Mutating a minibinder against tRNA-specific adenosine deaminase

The target is tRNA-specific adenosine deaminase from a Porticoccaceae bacterium.

Target sequence: MTNLNGNPLFMERAIELAEIARDIGEVPVGSVVVKENEIIGEGYNSCIRLSDPSAHAEMIALKNAAKFQRNYRLVDCDLYVTIEPCLMCYGAMIHARIKNLFFGADEPKAGVVKSNPILIDKINLNHKIKFSGGMMRERCACLMQKFFHARRKTKTMF

Starting binder sequence: DIKEEIEEYIEDIEKYLKNKDLKGVLKFYEKLAKFFKKEGMDEEYEVFDIFLKKLKKKKISDEEKLKRVKRIISQAKFALKRLLQ

Predicted starting complex, target first:
């Protein structure tokens, strides 16, 4: 059994990025890519602003880290994200060769690492990502819960 | 000199992150937004513009507004440092 030790300072930064997303009307998800204890890419959800369904925090962080490294392969990099990644973002992390994944809150419907692992368990991927969830879970979950609660009040009131 | 101007903005960011006067911090915020627009940093400007418009509509305390504005200003420091490198 592998025991991963993430650095909470990087999750703190991911949470700050999630709060920026919230403050500009986006789903409050933030992410950072770290190499050798330095942040080399940052991202927050920008799907609405960019009119881009793939503009998740993880995707933006991966793109920025790849530009910084001048290489789409992010070997020996860790990714921190405030919520459990979906299938799209997990696939991008595989292509990028991310070493370790740290996430905050679970995503029961769309999360594919802890919540719905059967899809990635059945596929023989040529890379494996070690992961640990629950880092600052309560803060990460609270951002999401508050955001969607406010949306229900404005869009789904009958 | 653009590098010298950027270094001054980074110093000013550090100063305003300690400032407790919302009106003064918002004045600096708008000055920084104008700099981003002038220098063709369109994405940074867009985020600053969207944030300010949404902040003005929020019914939250001046203390909470200050915290949120400072978070956006602090993020801009990274963009400015990239221009120096």
């Amino acid at each position: 059994m592998t025991n991963l030790n993430g650095n909470p300072l990087f999750m703190e930064r991911a949470i700050e990025l999630a709060e920026i997303a919230r403050d500009i009307g986006e789903v409050p998800v933030g992410s950072v890519v770290v190499k050798e204890n330095e942040i080399i890419g940052e991202g927050y959800n920008s799907c609405i602003r960019l009119s881009d369904p793939s503009a998740h925090a993880e995707m933006i962080a991966l793109k920025n880290a790849a530009k910084f490294q001048r290489n789409y392969r992010l070997v020996d990099c860790d990714l921190y994200v405030t919520i459990e990644p979906c299938l799209m973002c997990y696939g991008a992390m595989i292509h990028a060769r991310i070493k370790n994944l740290f996430f905050g809150a679970d995503e029961p419907k769309a999360g594919v690492v802890k919540s719905n692992p059967i899809l990635i368990d059945k596929i023989n991927l040529n890379h494996k990502i070690k992961f640990s969830g629950g880092m600052m879970r309560e803060r990460c979950a609270c951002l999401m819960q508050k955001f969607f609660h406010a949306r229900r009040k404005t869009k789904t009131m009958f | 000199d653009i590098k010298e101007e950027i270094e001054e903005y980074i110093e000013d960011i550090e100063k305003y992150l300690k400032n407790k006067d919302l009106k003064g911090v918002l004045k600096f915020y708008e000055k920084l937004a104008k700099f981003f627009k002038k220098e063709g940093m369109d994405e940074e400007y867009e985020v600053f513009d969207i944030f300010l418009k949404k902040l003005k509509k929020k019914k939250i305390s001046d203390e909470e507004k200050l915290k949120r504005v400072k978070r956006i200003i602090s993020q801009a420091k990274f963009a400015l440092k990239r221009l120096l490198q």

All structures and binding effects described here are computed predictions, not experimental measurements.

The first mutant changes binder arginine 68 to aspartate, and the model suggests that this leaves affinity far lower than before. In helix 4, Arg68 forms a salt bridge with target Asp23, despite lying near the like charge of target Arg22. The mutant cannot be placed reliably on the target, so its contacts are unknown, but it probably turns the attraction to Asp23 into repulsion. The starting design remains the template, meaning the best design so far, on which each new mutant is built.

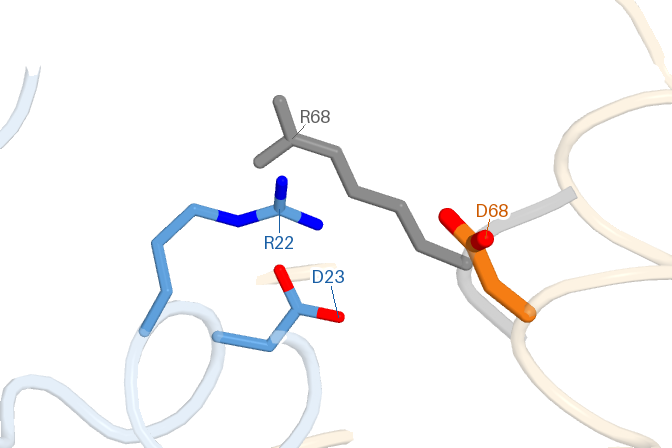
Arginine 68 to aspartate, with the old side chain in gray, the new one in orange, and target Arg22 and Asp23 in blue. The close-ups each come from a single predicted structure, whose polar contacts are dashed; the discussion ignores those that don't recur across predictions.

When glutamate 43 to arginine is introduced in binder helix 3, the predicted complex is weaker. Glu43 only grazes target Arg49, and the mutant again has no trustworthy binding position. A plausible reading is that a longer, positive side chain is unwelcome beside another arginine. The template keeps Glu43.

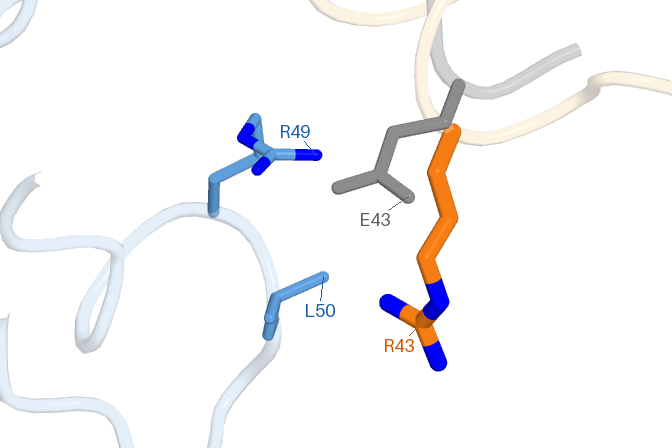
Glutamate 43 to arginine, with target Arg49 and Leu50.

Taken alone, the glutamine 75 to histidine mutant is predicted to bind far more tightly than the template. Gln75, in helix 4, hydrogen bonds to target Arg13 and Glu42 and rests against Ile20. Histidine gives up the Arg13 bond, keeps the one to Glu42, and nestles among target Leu17, Ile20, Glu42 and Tyr44. Its compact ring seems to suit this mixed site, offering a flat face to the nonpolar residues and a polar nitrogen to the carboxylate. This mutant becomes the template.

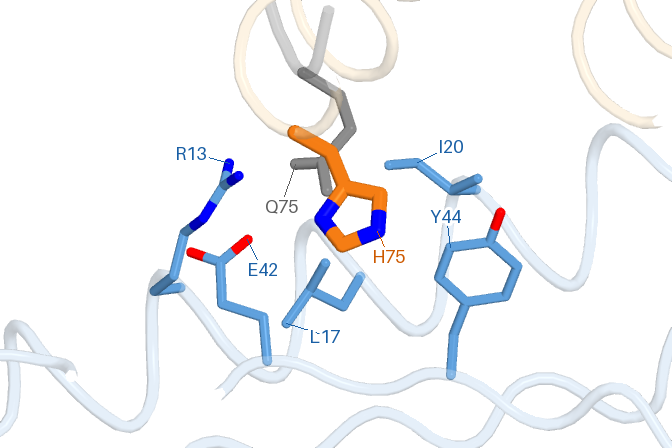
Glutamine 75 to histidine, with target Arg13, Leu17, Ile20, Glu42 and Tyr44.

If glutamate 43 is changed to tyrosine, binding is expected to be poorer. Where Glu43 brushes target Arg49 and Leu50, the tyrosine lies against Ser46 and Leu50 and hydrogen bonds to Ser46. However, binder Glu46 loses its salt bridge and packing with target Arg49, and binder Val47 loses contact with that arginine too. The ring's new interactions apparently do not pay for what its neighbors give up, and the mutation is dropped.

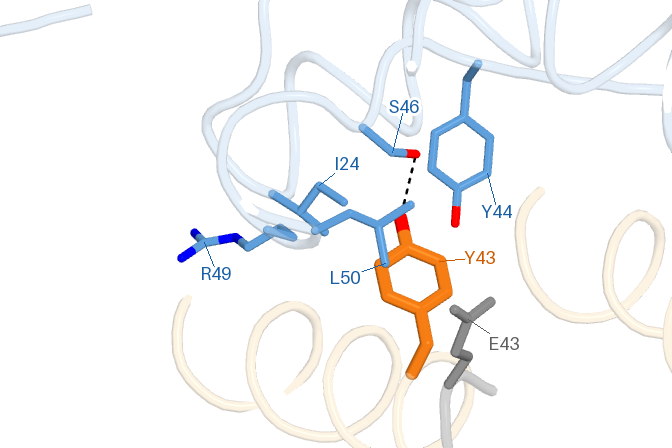
Glutamate 43 to tyrosine, with target Ile24, Tyr44, Ser46, Arg49 and Leu50.

The model suggests that leucine 83 to glutamine, in helix 4, leaves affinity higher than before. Neither side chain has a consistent target contact at this stage. Elsewhere, binder Ser74 gains hydrogen bonds to target Arg13, including through its backbone, and binder Arg82 gains a salt bridge to target Glu38. Meanwhile binder Val47, His75 and Gln85 lose packing against target Ile24, Glu42 and Phe68, respectively. The benefit may be indirect, through a shift in how the helix sits. Gln83 is carried forward.

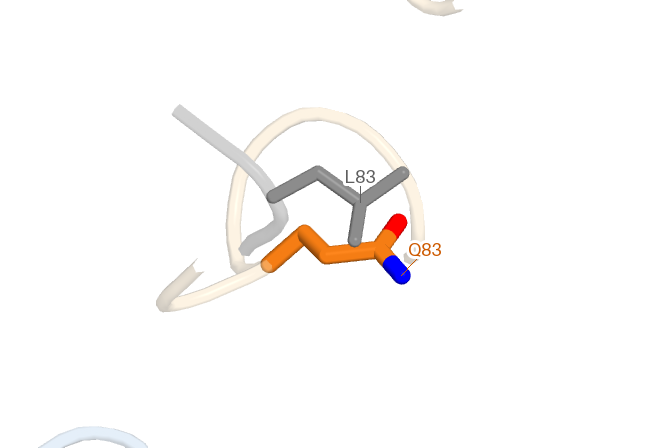
Leucine 83 to glutamine, with no target residue near enough to draw.

When isoleucine 50 to phenylalanine is introduced, the modelled complex is much weaker. From helix 3, Ile50 touches both Ile24 and Arg49 of the target, whereas phenylalanine reaches only Ile24. Binder Glu46 also loses its salt bridge to Arg49, and binder Lys54 comes away from Ile24. Both side chains are hydrophobic, so the likely problem is the size and shape of the ring. Ile50 stays.

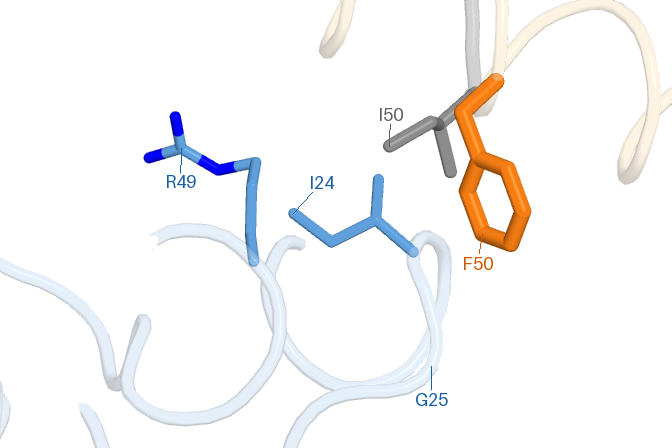
Isoleucine 50 to phenylalanine, with target Ile24, Gly25 and Arg49.

Taken together, glutamate 43 to aspartate and glutamate 46 to alanine give a mutant predicted to bind about as tightly as the template. Alanine removes the packing and salt bridge between position 46 and target Arg49, while Asp43, a helical turn away, forms its own bridge to that arginine. One carboxylate may be standing in for the other, though the pair does not separate their effects. Neither mutation is kept.

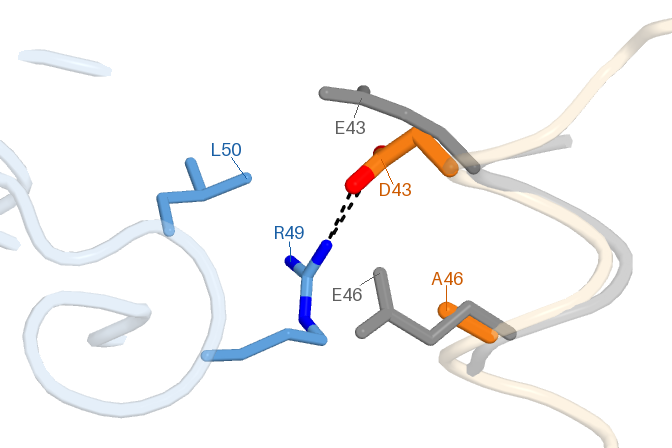
Glutamate 43 to aspartate and glutamate 46 to alanine, with target Arg49 and Leu50.

If glutamate 43 is changed to tryptophan, binding is expected to be much poorer. The indole settles against target Leu50, which glutamate only skims, and binder His75 regains packing with target Glu42. But binder Val47 loses target Arg49, and the backbone of binder Ser74 loses its hydrogen bond to target Arg13. Arginine, tyrosine and tryptophan all add bulk and remove a negative charge here, and either feature could be responsible. The template is unchanged.

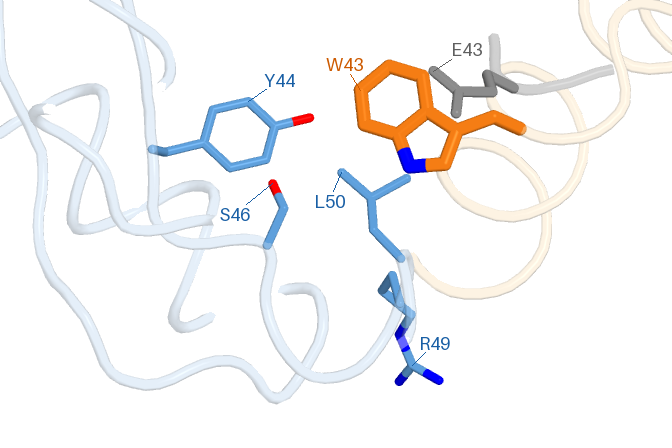
Glutamate 43 to tryptophan, with target Tyr44, Ser46, Arg49 and Leu50.

The model suggests that lysine 59 to proline, combined with histidine 75 to tyrosine, leaves affinity far lower. Binder position 59 is in a loop and has no lasting target contact in either form. Tyr75 still lies against target Leu17, Ile20 and Tyr44 but lacks the hydrogen bond to Glu42. Binder Ser74 loses its backbone bond to target Arg13, and binder Phe78 parts from target Ile40 and Gly41. The larger ring may fit poorly, although an effect of proline on the loop cannot be excluded. Both are discarded.

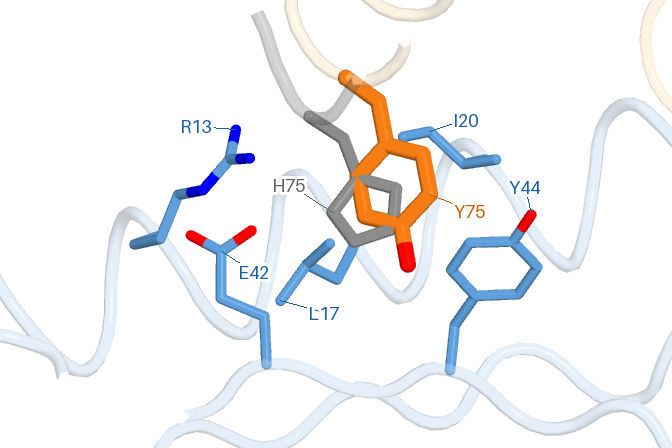
Histidine 75 to tyrosine, with target Arg13, Leu17, Ile20, Glu42 and Tyr44.

When isoleucine 72 to leucine and arginine 82 to histidine are introduced together in helix 4, the predicted complex is tighter. Ile72 sits against target Ile20, which leucine hardly reaches. Arg82 has a salt bridge to target Glu38, a hydrogen bond to the backbone of Ile39 and packing with Phe68, and histidine retains only the last. These thinner contacts do not explain the gain, and neither mutation can be credited alone. Both enter the template.

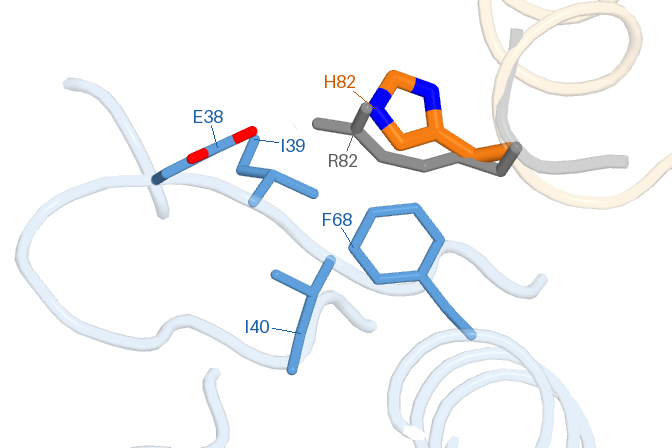
Arginine 82 to histidine, with target Glu38, Ile39, Ile40 and Phe68.

On its own, the arginine 68 to glycine mutant is predicted to bind less tightly than the template. The salt bridge to target Asp23 gives way to a faint contact. Binder Phe51 and Lys54 lose target Ile24 as binder Val47 picks it up, and Lys54 now lies against target Asp23, near the positive Arg22. Together with the aspartate result, this suggests that the Arg68 salt bridge matters, though glycine may also loosen the helix. Arg68 is retained.

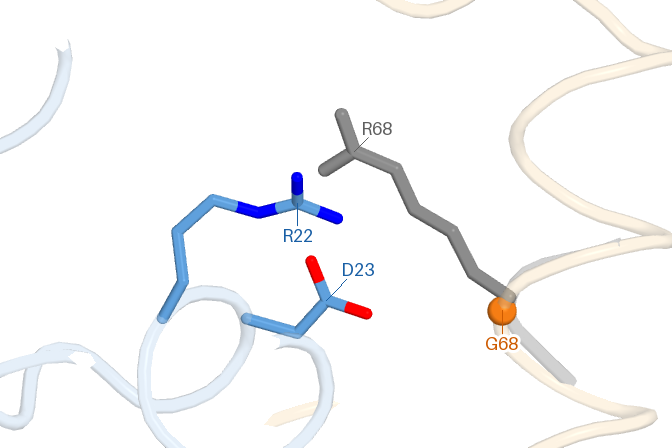
Arginine 68 to glycine, with target Arg22 and Asp23.

If glutamate 30 to lysine and tyrosine 45 to lysine are both made, binding is expected to be comparable. These binder positions, in helices 2 and 3, have no persistent contact with the target before or after. Binder Glu43 gains packing against target Arg49, without evident benefit. The template stays as it is.

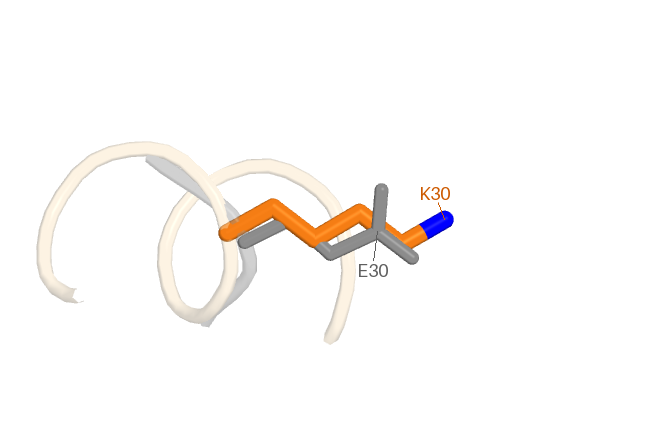
Glutamate 30 to lysine, with no target residue near enough to draw.

The model suggests that lysine 54 to arginine leaves affinity about where it was. Lys54, in helix 3, lies across target Ile24 and Gly25. Arginine keeps Ile24 and trades the Gly25 contact for a hydrogen bond to the backbone of target Asp23. This looks like an even exchange between long, positive side chains, and the template keeps lysine.

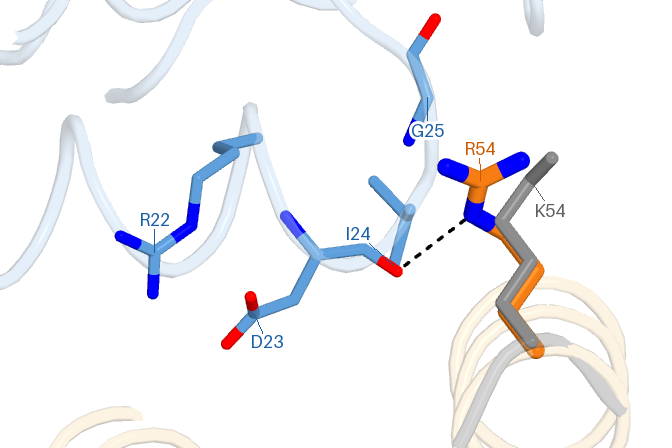
Lysine 54 to arginine, with target Arg22, Asp23, Ile24 and Gly25.

When leucine 80 to alanine is introduced, the computed binding is essentially no different. Although position 80 is in helix 4, neither residue engages the target steadily, which probably explains why trimming it matters so little. Leu80 remains.

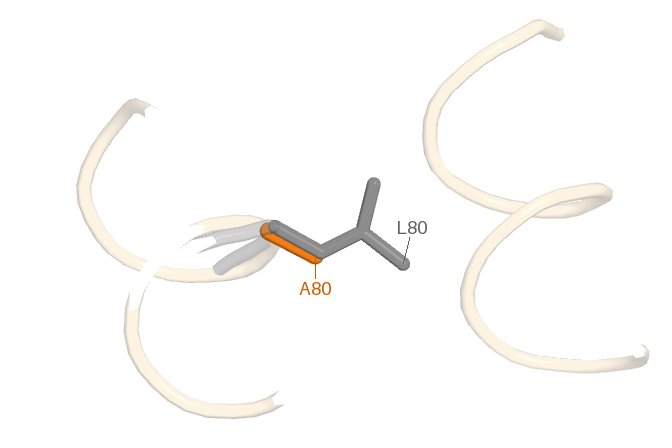
Leucine 80 to alanine, with no target residue near enough to draw.

Taken alone, the phenylalanine 28 to tyrosine mutant is predicted to bind about as tightly as the template. This helix 2 residue makes no regular target contact with or without the added hydroxyl, so the change seems to offer the interface nothing. It is not adopted.

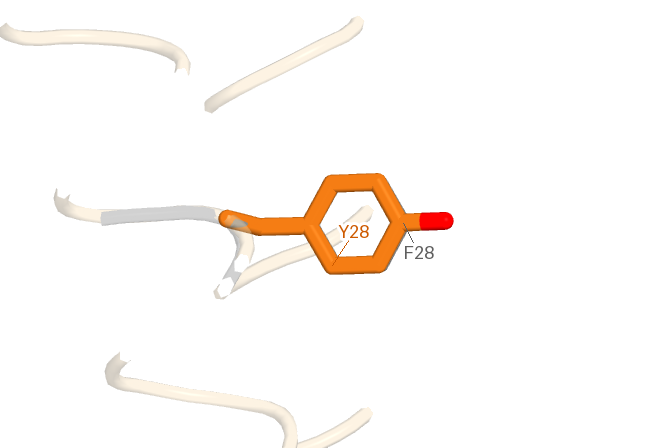
Phenylalanine 28 to tyrosine, with no target residue near enough to draw.

If arginine 71 is changed to tyrosine, binding is expected to be comparable. Arg71, in helix 4, runs along target Glu16, Glu19 and Ile20 and forms salt bridges with Glu19 and Asp23, but it also comes close to target Arg22. Tyrosine preserves the packing while shedding both the bridges and the like-charge encounter. Covering this surface may matter more than charge, or the electrostatic changes may cancel. Arg71 stays.

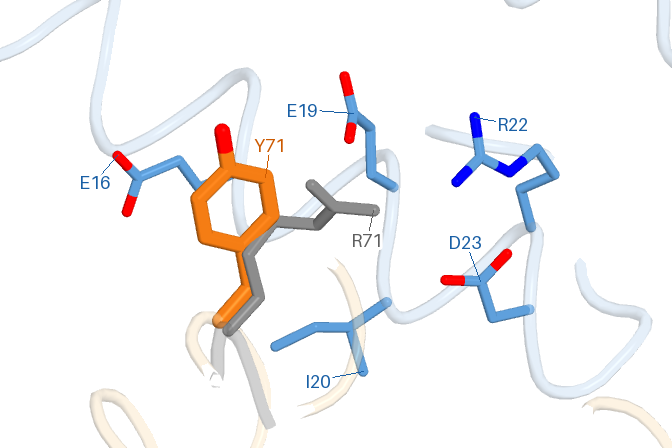
Arginine 71 to tyrosine, with target Glu16, Glu19, Ile20, Arg22 and Asp23.

The model suggests that lysine 54 to isoleucine leaves affinity lower than before. Isoleucine meets target Asp23 in place of Ile24 and Gly25. Binder Phe51 gains contact with target Ile20, but binder Ile50 loses target Arg49. Since arginine is tolerated here, the shorter, branched residue probably lacks the reach or the charge that this position favors. The mutation is set aside.

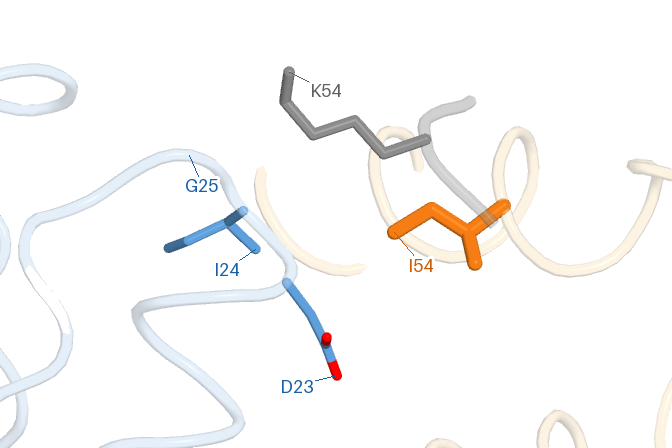
Lysine 54 to isoleucine, with target Asp23, Ile24 and Gly25.

When glutamate 46 to aspartate is introduced, the predicted complex is about as tight as before. Both residues lean on target Arg49 from helix 3 and form a salt bridge with it, so the flexible arginine seems able to accommodate a shorter acid. The template keeps Glu46.

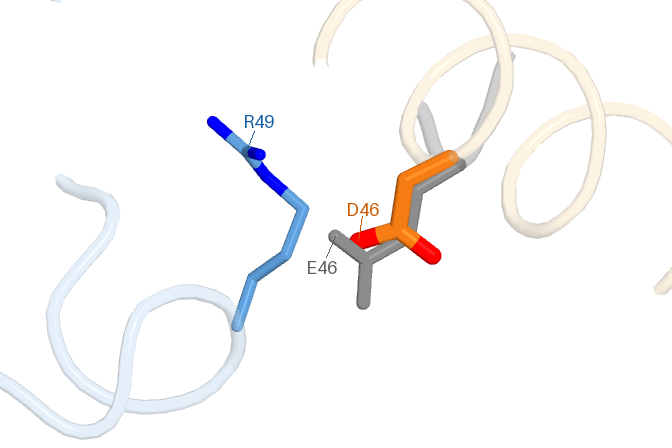
Glutamate 46 to aspartate, with target Arg49.

The best design overall carries isoleucine 72 to leucine, glutamine 75 to histidine, arginine 82 to histidine and leucine 83 to glutamine. It is predicted to bind far better than the starting design, and its interface is modelled with confidence.

Final binder sequence: DIKEEIEEYIEDIEKYLKNKDLKGVLKFYEKLAKFFKKEGMDEEYEVFDIFLKKLKKKKISDEEKLKRVKRLISHAKFALKHQLQ

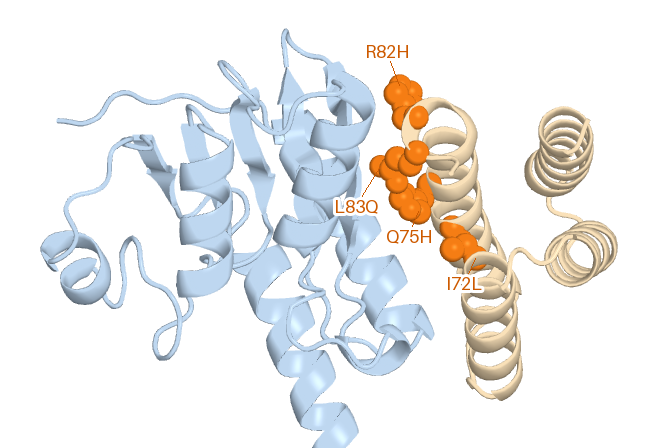
The whole final complex, with the target in pale blue, the binder in pale orange and the side chains that differ from the start as orange spheres.

For this target, the predictions favor an interface carried by binder helices 3 and 4. In helix 4, the clearest preference is histidine at 75, compact enough to fit against target Leu17, Ile20 and Tyr44 while hydrogen bonding to Glu42. Arginine is favored at 68, opposite target Asp23, whereas 71 accepts arginine or tyrosine. Binder Ser74 hydrogen bonds to target Arg13, and binder Phe78 covers the target strand from Ile39 to Glu42, though neither is tested by mutation. Leu72 and His82 are favored as a pair. Glutamine is preferred to leucine at 83, and in the final model it reaches the backbone of target Glu42 and touches Asn64.

In helix 3, the predictions favor an acid within reach of target Arg49, isoleucine at 50 between target Ile24 and Arg49, and a long, positive side chain at 54. Binder Val47 and Phe51 add nonpolar packing alongside. They disfavor large residues at 43, phenylalanine at 50, isoleucine at 54, aspartate or glycine at 68, and possibly tyrosine at 75, which is seen only together with a loop proline.